# Residue replacements in an antibody Fv against an anti-sigma B factor antagonist

The target was the anti-sigma B factor antagonist from Mucilaginibacter. Its binding site was a mostly helical surface on which hydrophobic side chains lay beside positively charged ones.

Target sequence: MINIYKEDDANLLLNLDIQDANMGHADEFKAELTRLFDTHQRKKLILNFAHVQYIDSSFLGALVSVLKYVISFKSDIVLVGLRKDIHNLFALIRLDKVFKIYENFNEALA

The binder was an antibody Fv, made of the variable domains of a heavy chain (HC) and a light chain (LC).

Starting design: VH: QVQLQESGPGLVKPSQTLSLTCSFSGFSLSTEDMLVGWIRQPSGKGLEWLAHIEYDDEKFYNPSLKSRLTISKDTSKNQVSLKITSVTAADTAVYFCARGNTPPPAFPSWGQGTLVTVSS VL: DIQMTQSTSSLSASVGDRVTITCRASQSIISFLNWYQQKPGKAVKLLIYWAWDLQSGVPSRFSGSGSGTDYTLTISSLQQEDFATYFCQQALGGTYTFGQGTKLEIK

Modelled complex:
Amino acid sequence: MINIYKEDDANLLLNLDIQDANMGHADEFKAELTRLFDTHQRKKLILNFAHVQYIDSSFLGALVSVLKYVISFKSDIVLVGLRKDIHNLFALIRLDKVFKIYENFNEALA
Amino acid sequence: QVQLQESGPGLVKPSQTLSLTCSFSGFSLSTEDMLVGWIRQPSGKGLEWLAHIEYDDEKFYNPSLKSRLTISKDTSKNQVSLKITSVTAADTAVYFCARGNTPPPAFPSWGQGTLVTVSS
Amino acid sequence: DIQMTQSTSSLSASVGDRVTITCRASQSIISFLNWYQQKPGKAVKLLIYWAWDLQSGVPSRFSGSGSGTDYTLTISSLQQEDFATYFCQQALGGTYTFGQGTKLEIK
Repeated sequence: MINIYKEDDANLLLNLDIQDANMGHADEFKAELTRLFDTHQRKKLILNFAHVQYIDSSFLGALVSVLKYVISFKSDIVLVGLRKDIHNLFALIRLDKVFKIYENFNEALA
Repeated sequence: QVQLQESGPGLVKPSQTLSLTCSFSGFSLSTEDMLVGWIRQPSGKGLEWLAHIEYDDEKFYNPSLKSRLTISKDTSKNQVSLKITSVTAADTAVYFCARGNTPPPAFPSWGQGTLVTVSS
Repeated sequence: DIQMTQSTSSLSASVGDRVTITCRASQSIISFLNWYQQKPGKAVKLLIYWAWDLQSGVPSRFSGSGSGTDYTLTISSLQQEDFATYFCQQALGGTYTFGQGTKLEIK
């Protein structure tokens, strides 16, 4: 469900290839994102949500769990391409204080 | 080293406004992600979060008390104030101020508390 | 509003016991959960933040666990100084809600 778009010396750029980021995908997402982090020199993850139309609390829990894991290695997860309604949800529950959010990969890399 | 101290009137009559001040040192509320909050505890009861104010002046209130609460800061004096209008006996409690961050959203440093009694 | 429930208001244990204190949220708080200790005459002390991260200066016998709506504070070997009241607190969305507290009494 996670495809590598690009990799440079400091960053691993990933596309999340699902529309419904729900409980049915949460465990697989956590495992796959963690594996990609561990097998790509623990680089900063830049995760593109452009295809995600829906997200629930189970998937958000998985995302926060991986963030806590990567922060323990002094790395980070940066998000790009959130749809307006999903970005508004992040702001409502203040996940925009926890994650760095940009419009696209180019802005995240600047 | 972070220190916070509450000050308040001690005794307030019903229907009046309770005013509290938190004076602090060891941090600045102009620093990004810093916040100061107010928590109270009635005798023999649990903790109740009232409000907090962040470095950028964003304010958050307990929804059940929101209409009666006003929080403000004076960054140059290292002070945060809370007002509670129309007090009743139910507002009798020890009032704490606490320093926190976002992230992580927690209160690592608390004052010792000040008792406020609402009595006629 | 998110409500926090600590189903046990008081419990007794002996020095050396493993103690668990539970906390349930009325909806998922996605690990935005803190634990505090309150002793009479002392300042309130943060023990655990973000569900399981140990605050600086807190003994390693304290640990946190849980996810979603269900969270647990564990004391692996109870010490005399652990006599206190323990509060959970949700921290999602800029509001803070405490559980009612669990008083731990040492036999």

All structures and changes in binding described here were computed rather than measured. Numbering is sequential along each chain, and residues without an HC or LC label belong to the target.

## Step 1: LC Gly93Glu

Relative to the starting design, LC Gly93Glu greatly reduced predicted binding. The glycine, in CDR-L3, had formed a backbone-to-backbone hydrogen bond with target Ile93. The variant could not be placed reliably on the target, so its contacts were unknown, but such a close backbone approach may have left little room for a side chain.

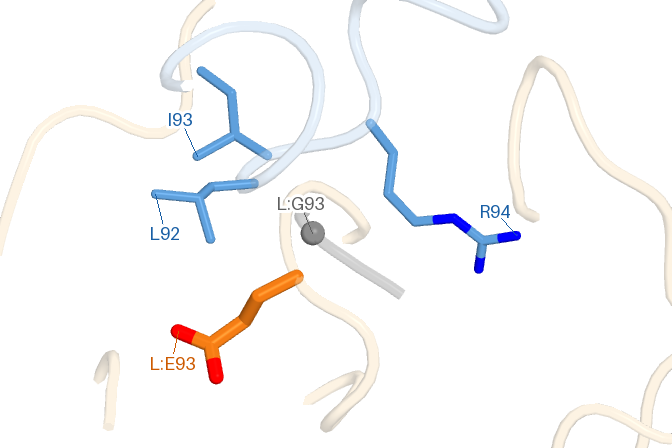
LC Gly93Glu near target Leu92, Ile93 and Arg94, with the old side chain gray, the new one orange and target residues blue. Throughout, dashed lines are the polar contacts of just the one model drawn; some don't hold up in repeat predictions, and the text doesn't count them.

## Step 2: HC Phe60Asp

With HC Phe60Asp, predicted binding dropped sharply. The CDR-H2 phenylalanine had rested against target Arg94, and no dependable bound structure emerged without it. Although aspartate can pair with arginine, this position seemed to need the broad surface of a ring more than another negative charge.

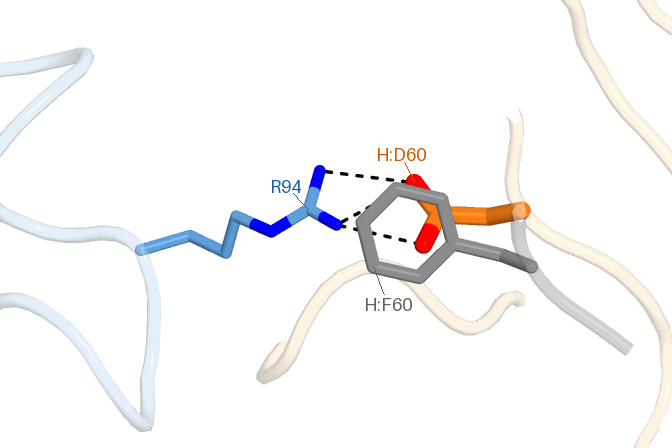
HC Phe60Asp beside target Arg94.

## Step 3: LC Phe32Val

LC Phe32Val was predicted to cause a large loss in affinity. In CDR-L1, the phenylalanine had covered target Leu95 and Val98. How the variant would sit was uncertain; valine is also hydrophobic, but was probably too short to span this patch.

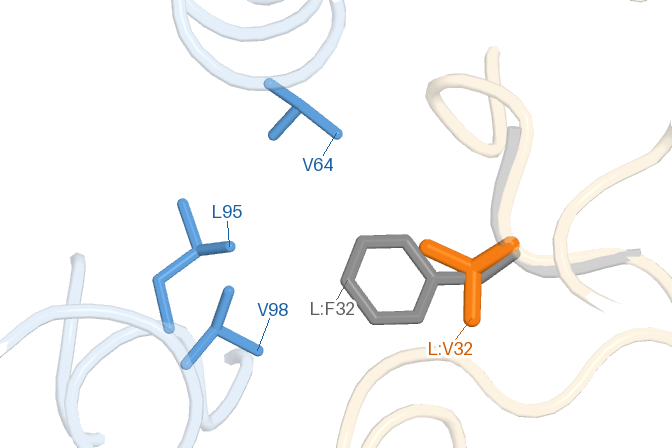
LC Phe32Val, overlaid on the earlier design's pose, with target Val64, Leu95 and Val98.

## Step 4: HC Glu54Gln

The modelled interface after HC Glu54Gln was much less stable. The CDR-H2 glutamate had formed a salt bridge with target Arg94, whereas the variant had no well-defined binding mode. Glutamine is nearly the same size but neutral, which suggested that the charge mattered.

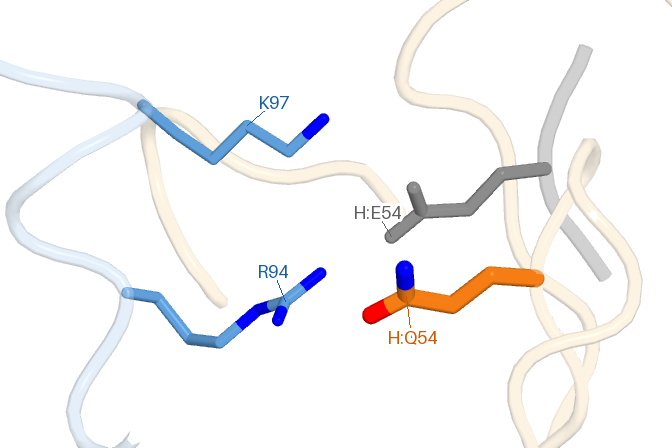
HC Glu54Gln with target Arg94 and Lys97.

## Step 5: LC Ile30Val

LC Ile30Val strongly reduced computed binding. The CDR-L1 isoleucine had nestled against target Ser57, Leu60, Gly61 and Leu95. The variant's position was unresolved, but losing a single carbon may have loosened a close fit. The starting design remained the best design so far.

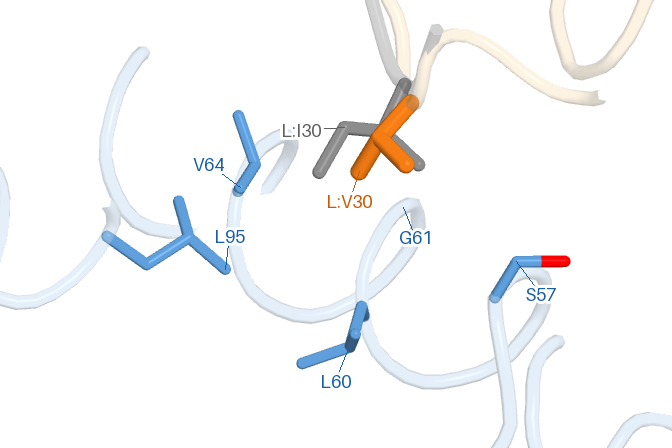
LC Ile30Val among target Ser57, Leu60, Gly61, Val64 and Leu95.

## Step 6: HC Pro103Ser

Predicted binding rose with HC Pro103Ser. The CDR-H3 proline had only grazed target Lys97, while the serine lay against Val98. Proline restricts the backbone, so its removal may have let the loop settle onto the helix. This replacement was carried forward.

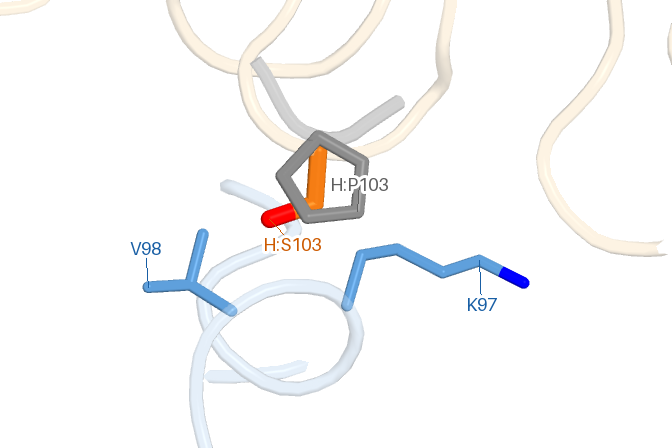
HC Pro103Ser with target Lys97 and Val98.

## Step 7: HC Ser103Leu

The expected result of HC Ser103Leu was a loss in affinity. Leucine still touched target Val98, HC Asp56 gained a salt bridge with Lys97, and LC Phe32 reached Val64. However, LC Trp50 lost its contacts with Ile71 and Val98, suggesting that the bulkier residue shifted the interface at the tryptophan's expense. Serine was retained.

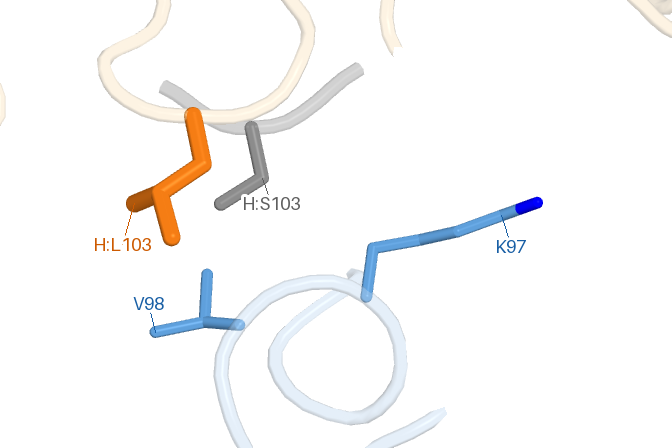
HC Ser103Leu with target Lys97 and Val98.

## Step 8: LC Trp52Asp

After LC Trp52Asp, the interface was predicted to be more stable. The CDR-L2 tryptophan had leaned on target Lys68; the aspartate formed a salt bridge with it instead. Pairing with the lysine's charge appeared to be worth more here than covering it with a ring, and the variant became the best design so far.

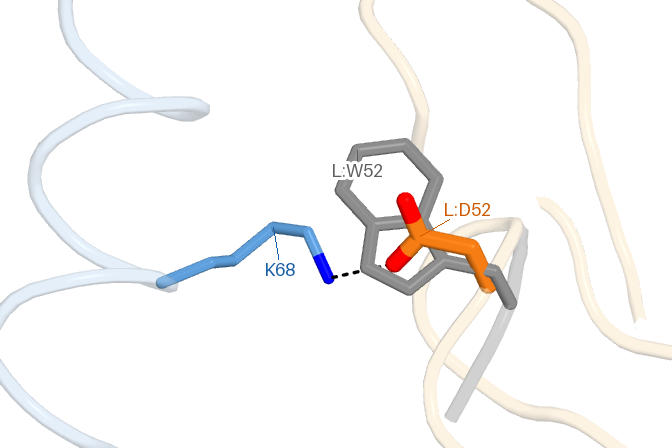
LC Trp52Asp beside target Lys68.

## Step 9: HC Tyr55Trp

HC Tyr55Trp did essentially nothing to predicted binding. The CDR-H2 tyrosine had made only marginal contact with target Lys97, and the tryptophan had no persistent partner on the target. Neither ring seemed to contribute much directly, and tyrosine was kept.

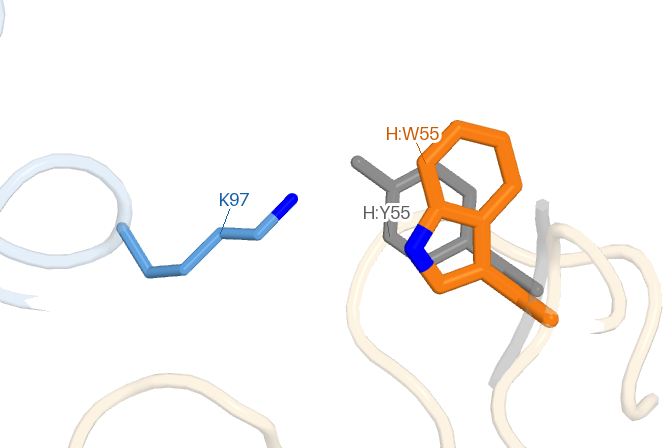
HC Tyr55Trp near target Lys97.

## Step 10: HC Thr102Lys

Computed binding fell steeply with HC Thr102Lys. In the best design so far, this CDR-H3 threonine only brushed target Lys97. Lysine placed a positive charge close to both Arg94 and Lys97, making repulsion the likely cause. The replacement was not kept.

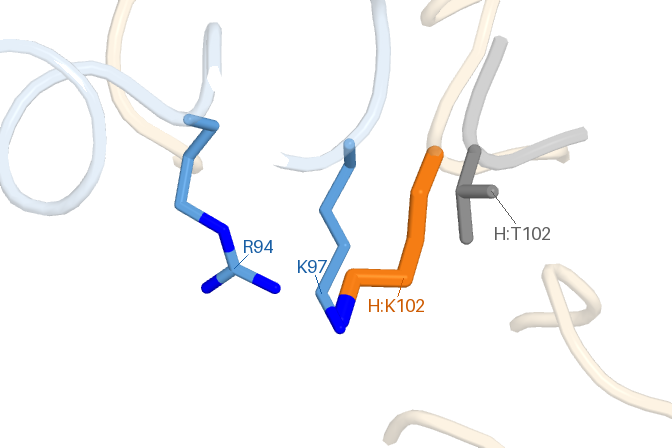
HC Thr102Lys with target Arg94 and Lys97.

## Step 11: LC Asp52Gln

For LC Asp52Gln, the prediction was a large loss in affinity. Glutamine stayed against target Lys68 but could not reproduce the aspartate's salt bridge. As with tryptophan, contact without charge seemed less effective, and aspartate remained.

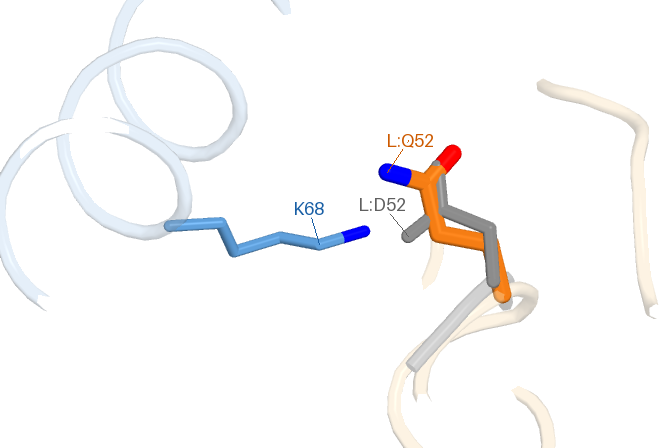
LC Asp52Gln beside target Lys68.

## Step 12: LC Ser31Leu and LC Gly94Gln

With LC Ser31Leu and LC Gly94Gln together, the modelled interface was more stable. The CDR-L1 serine had lacked any lasting target contact, whereas leucine reached Val64, Ser65 and Lys68. In CDR-L3, glutamine lay against Arg94, which the glycine had scarcely met. Elsewhere, HC Glu58 gained a salt bridge with Lys97, and LC Phe32 gained contact with Val64.

Both larger side chains plausibly filled unused space, leucine on a partly nonpolar helix face and glutamine beside a charged loop residue. Neither was tested alone, so their contributions could not be separated. Both were carried forward.

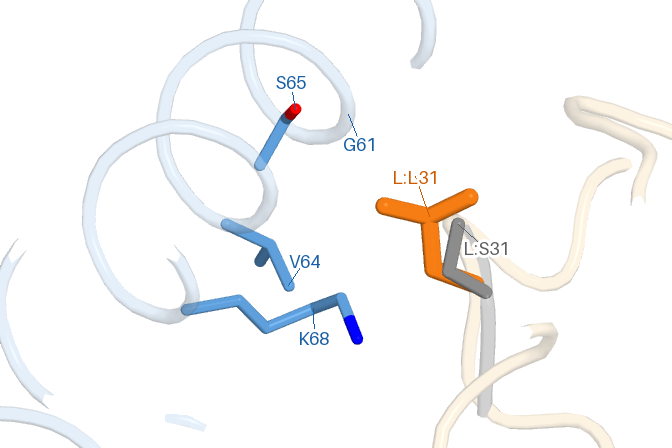
LC Ser31Leu with target Gly61, Val64, Ser65 and Lys68.

## Step 13: LC Gly93Asn

Relative to the best design so far, LC Gly93Asn greatly reduced predicted binding. Asparagine preserved the backbone hydrogen bond with target Ile93 and added packing against it. HC Glu54 gained a salt bridge with Lys97, while LC Trp50 lost contact with Val98. These changes did not readily explain so large a loss; the loop may have needed a conformation that glycine adopts more easily.

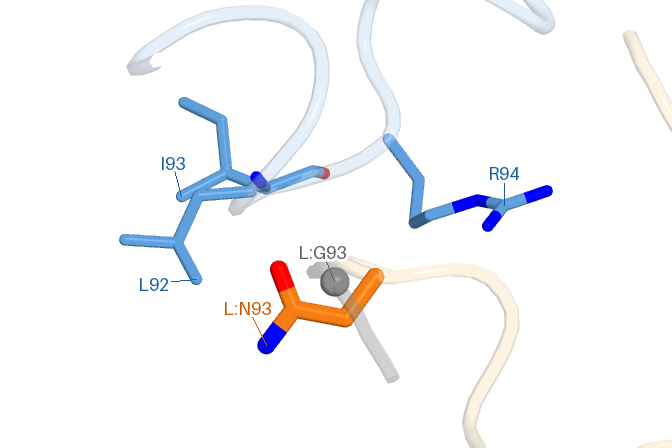
LC Gly93Asn near target Leu92, Ile93 and Arg94.

## Step 14: LC Gly93Tyr

Predicted binding dropped sharply with LC Gly93Tyr. The tyrosine rested on target Ile93, but the glycine's backbone hydrogen bond was gone. The ring may have held the two backbones apart.

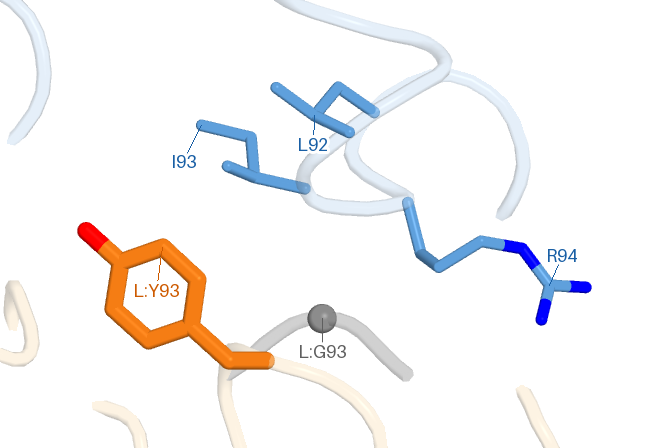
LC Gly93Tyr near target Leu92, Ile93 and Arg94.

## Step 15: LC Gly93Phe

LC Gly93Phe was expected to cost affinity. Phenylalanine likewise traded the backbone hydrogen bond for packing against target Ile93. The contacts did not show why its penalty was smaller than tyrosine's. Glycine outperformed every alternative tried and stayed in place.

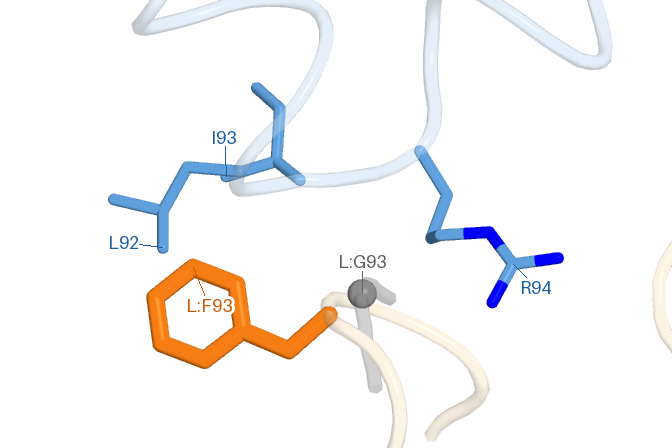
LC Gly93Phe near target Leu92, Ile93 and Arg94.

## Step 16: LC Asp52Gln

Repeated on the design from step 12, LC Asp52Gln left the modelled interface less stable. The salt bridge with target Lys68 gave way to a glancing contact, and closer packing of HC Thr102 against Lys97 apparently did not compensate. The loss was smaller than in step 11, but aspartate was again retained.

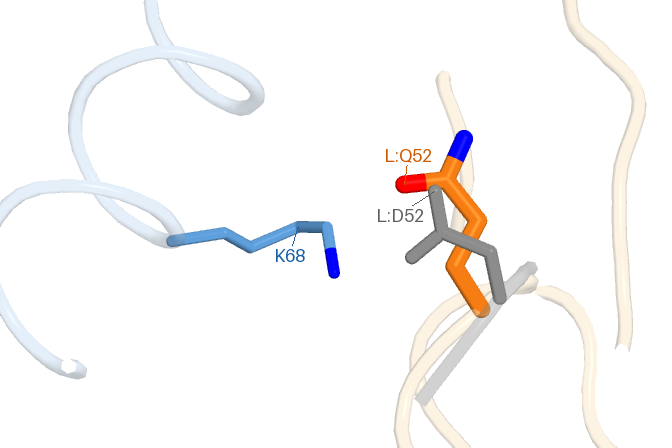
LC Asp52Gln with target Lys68.

## Step 17: LC Asp53Gln

LC Asp53Gln reduced predicted binding. This CDR-L2 aspartate had also formed a salt bridge with target Lys68, which the glutamine hardly reached. The neighboring aspartates therefore both appeared to contribute, and the replacement was not kept.

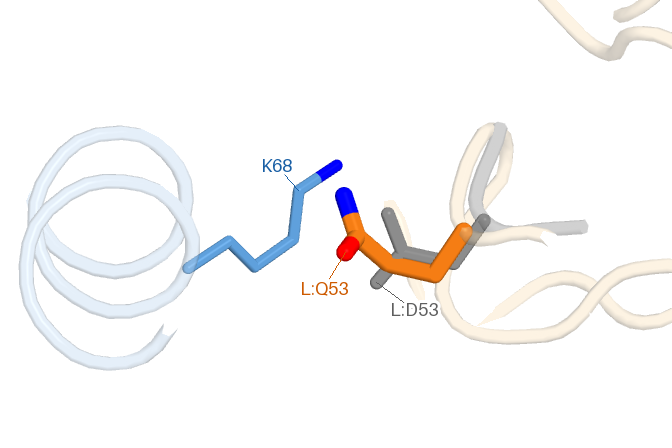
LC Asp53Gln beside target Lys68.

## The final design

The best design overall came from step 12 and carried HC Pro103Ser, LC Trp52Asp, LC Ser31Leu and LC Gly94Gln. It was predicted to bind far better than the starting design, and its interface was modelled with confidence.

Final design: VH: QVQLQESGPGLVKPSQTLSLTCSFSGFSLSTEDMLVGWIRQPSGKGLEWLAHIEYDDEKFYNPSLKSRLTISKDTSKNQVSLKITSVTAADTAVYFCARGNTSPPAFPSWGQGTLVTVSS VL: DIQMTQSTSSLSASVGDRVTITCRASQSIILFLNWYQQKPGKAVKLLIYWADDLQSGVPSRFSGSGSGTDYTLTISSLQQEDFATYFCQQALGQTYTFGQGTKLEIK

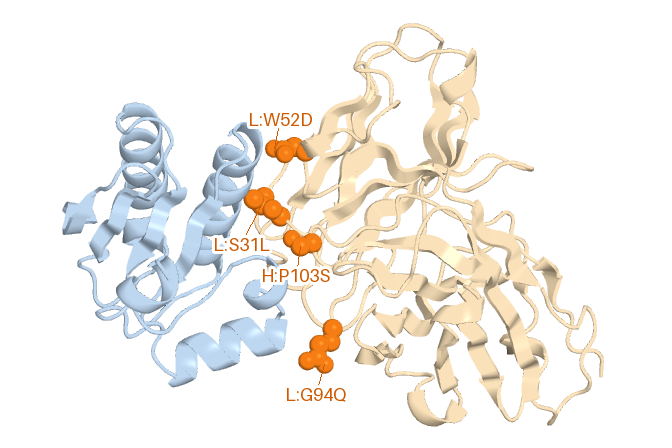
The whole final complex, with the target pale blue, the binder pale orange and side chains that differ from the start as orange spheres.

## What the predictions favored

The predictions favored acidic side chains facing the target's basic ones: HC Glu54 and HC Glu58 at Arg94, HC Asp56 and HC Glu58 at Lys97, and LC Asp52 and LC Asp53 at Lys68. Of these, HC Asp56 and HC Glu58 were never varied.

They also favored substantial hydrophobic side chains, with LC Ile30 and LC Phe32 on the helices and HC Phe60 against Arg94. LC Trp50, though not varied, spanned Lys68, Ile71 and Val98. LC Leu31 and LC Gln94 were favorable as a pair. Small residues suited the other key positions: serine at HC 103 beside Val98, and glycine at LC 93 against the backbone of Ile93.

The changes to avoid, on these predictions, were neutralizing the tested acids, placing a positive charge near Arg94 and Lys97, shrinking the tested hydrophobic anchors, and adding bulk at HC 103 or LC 93.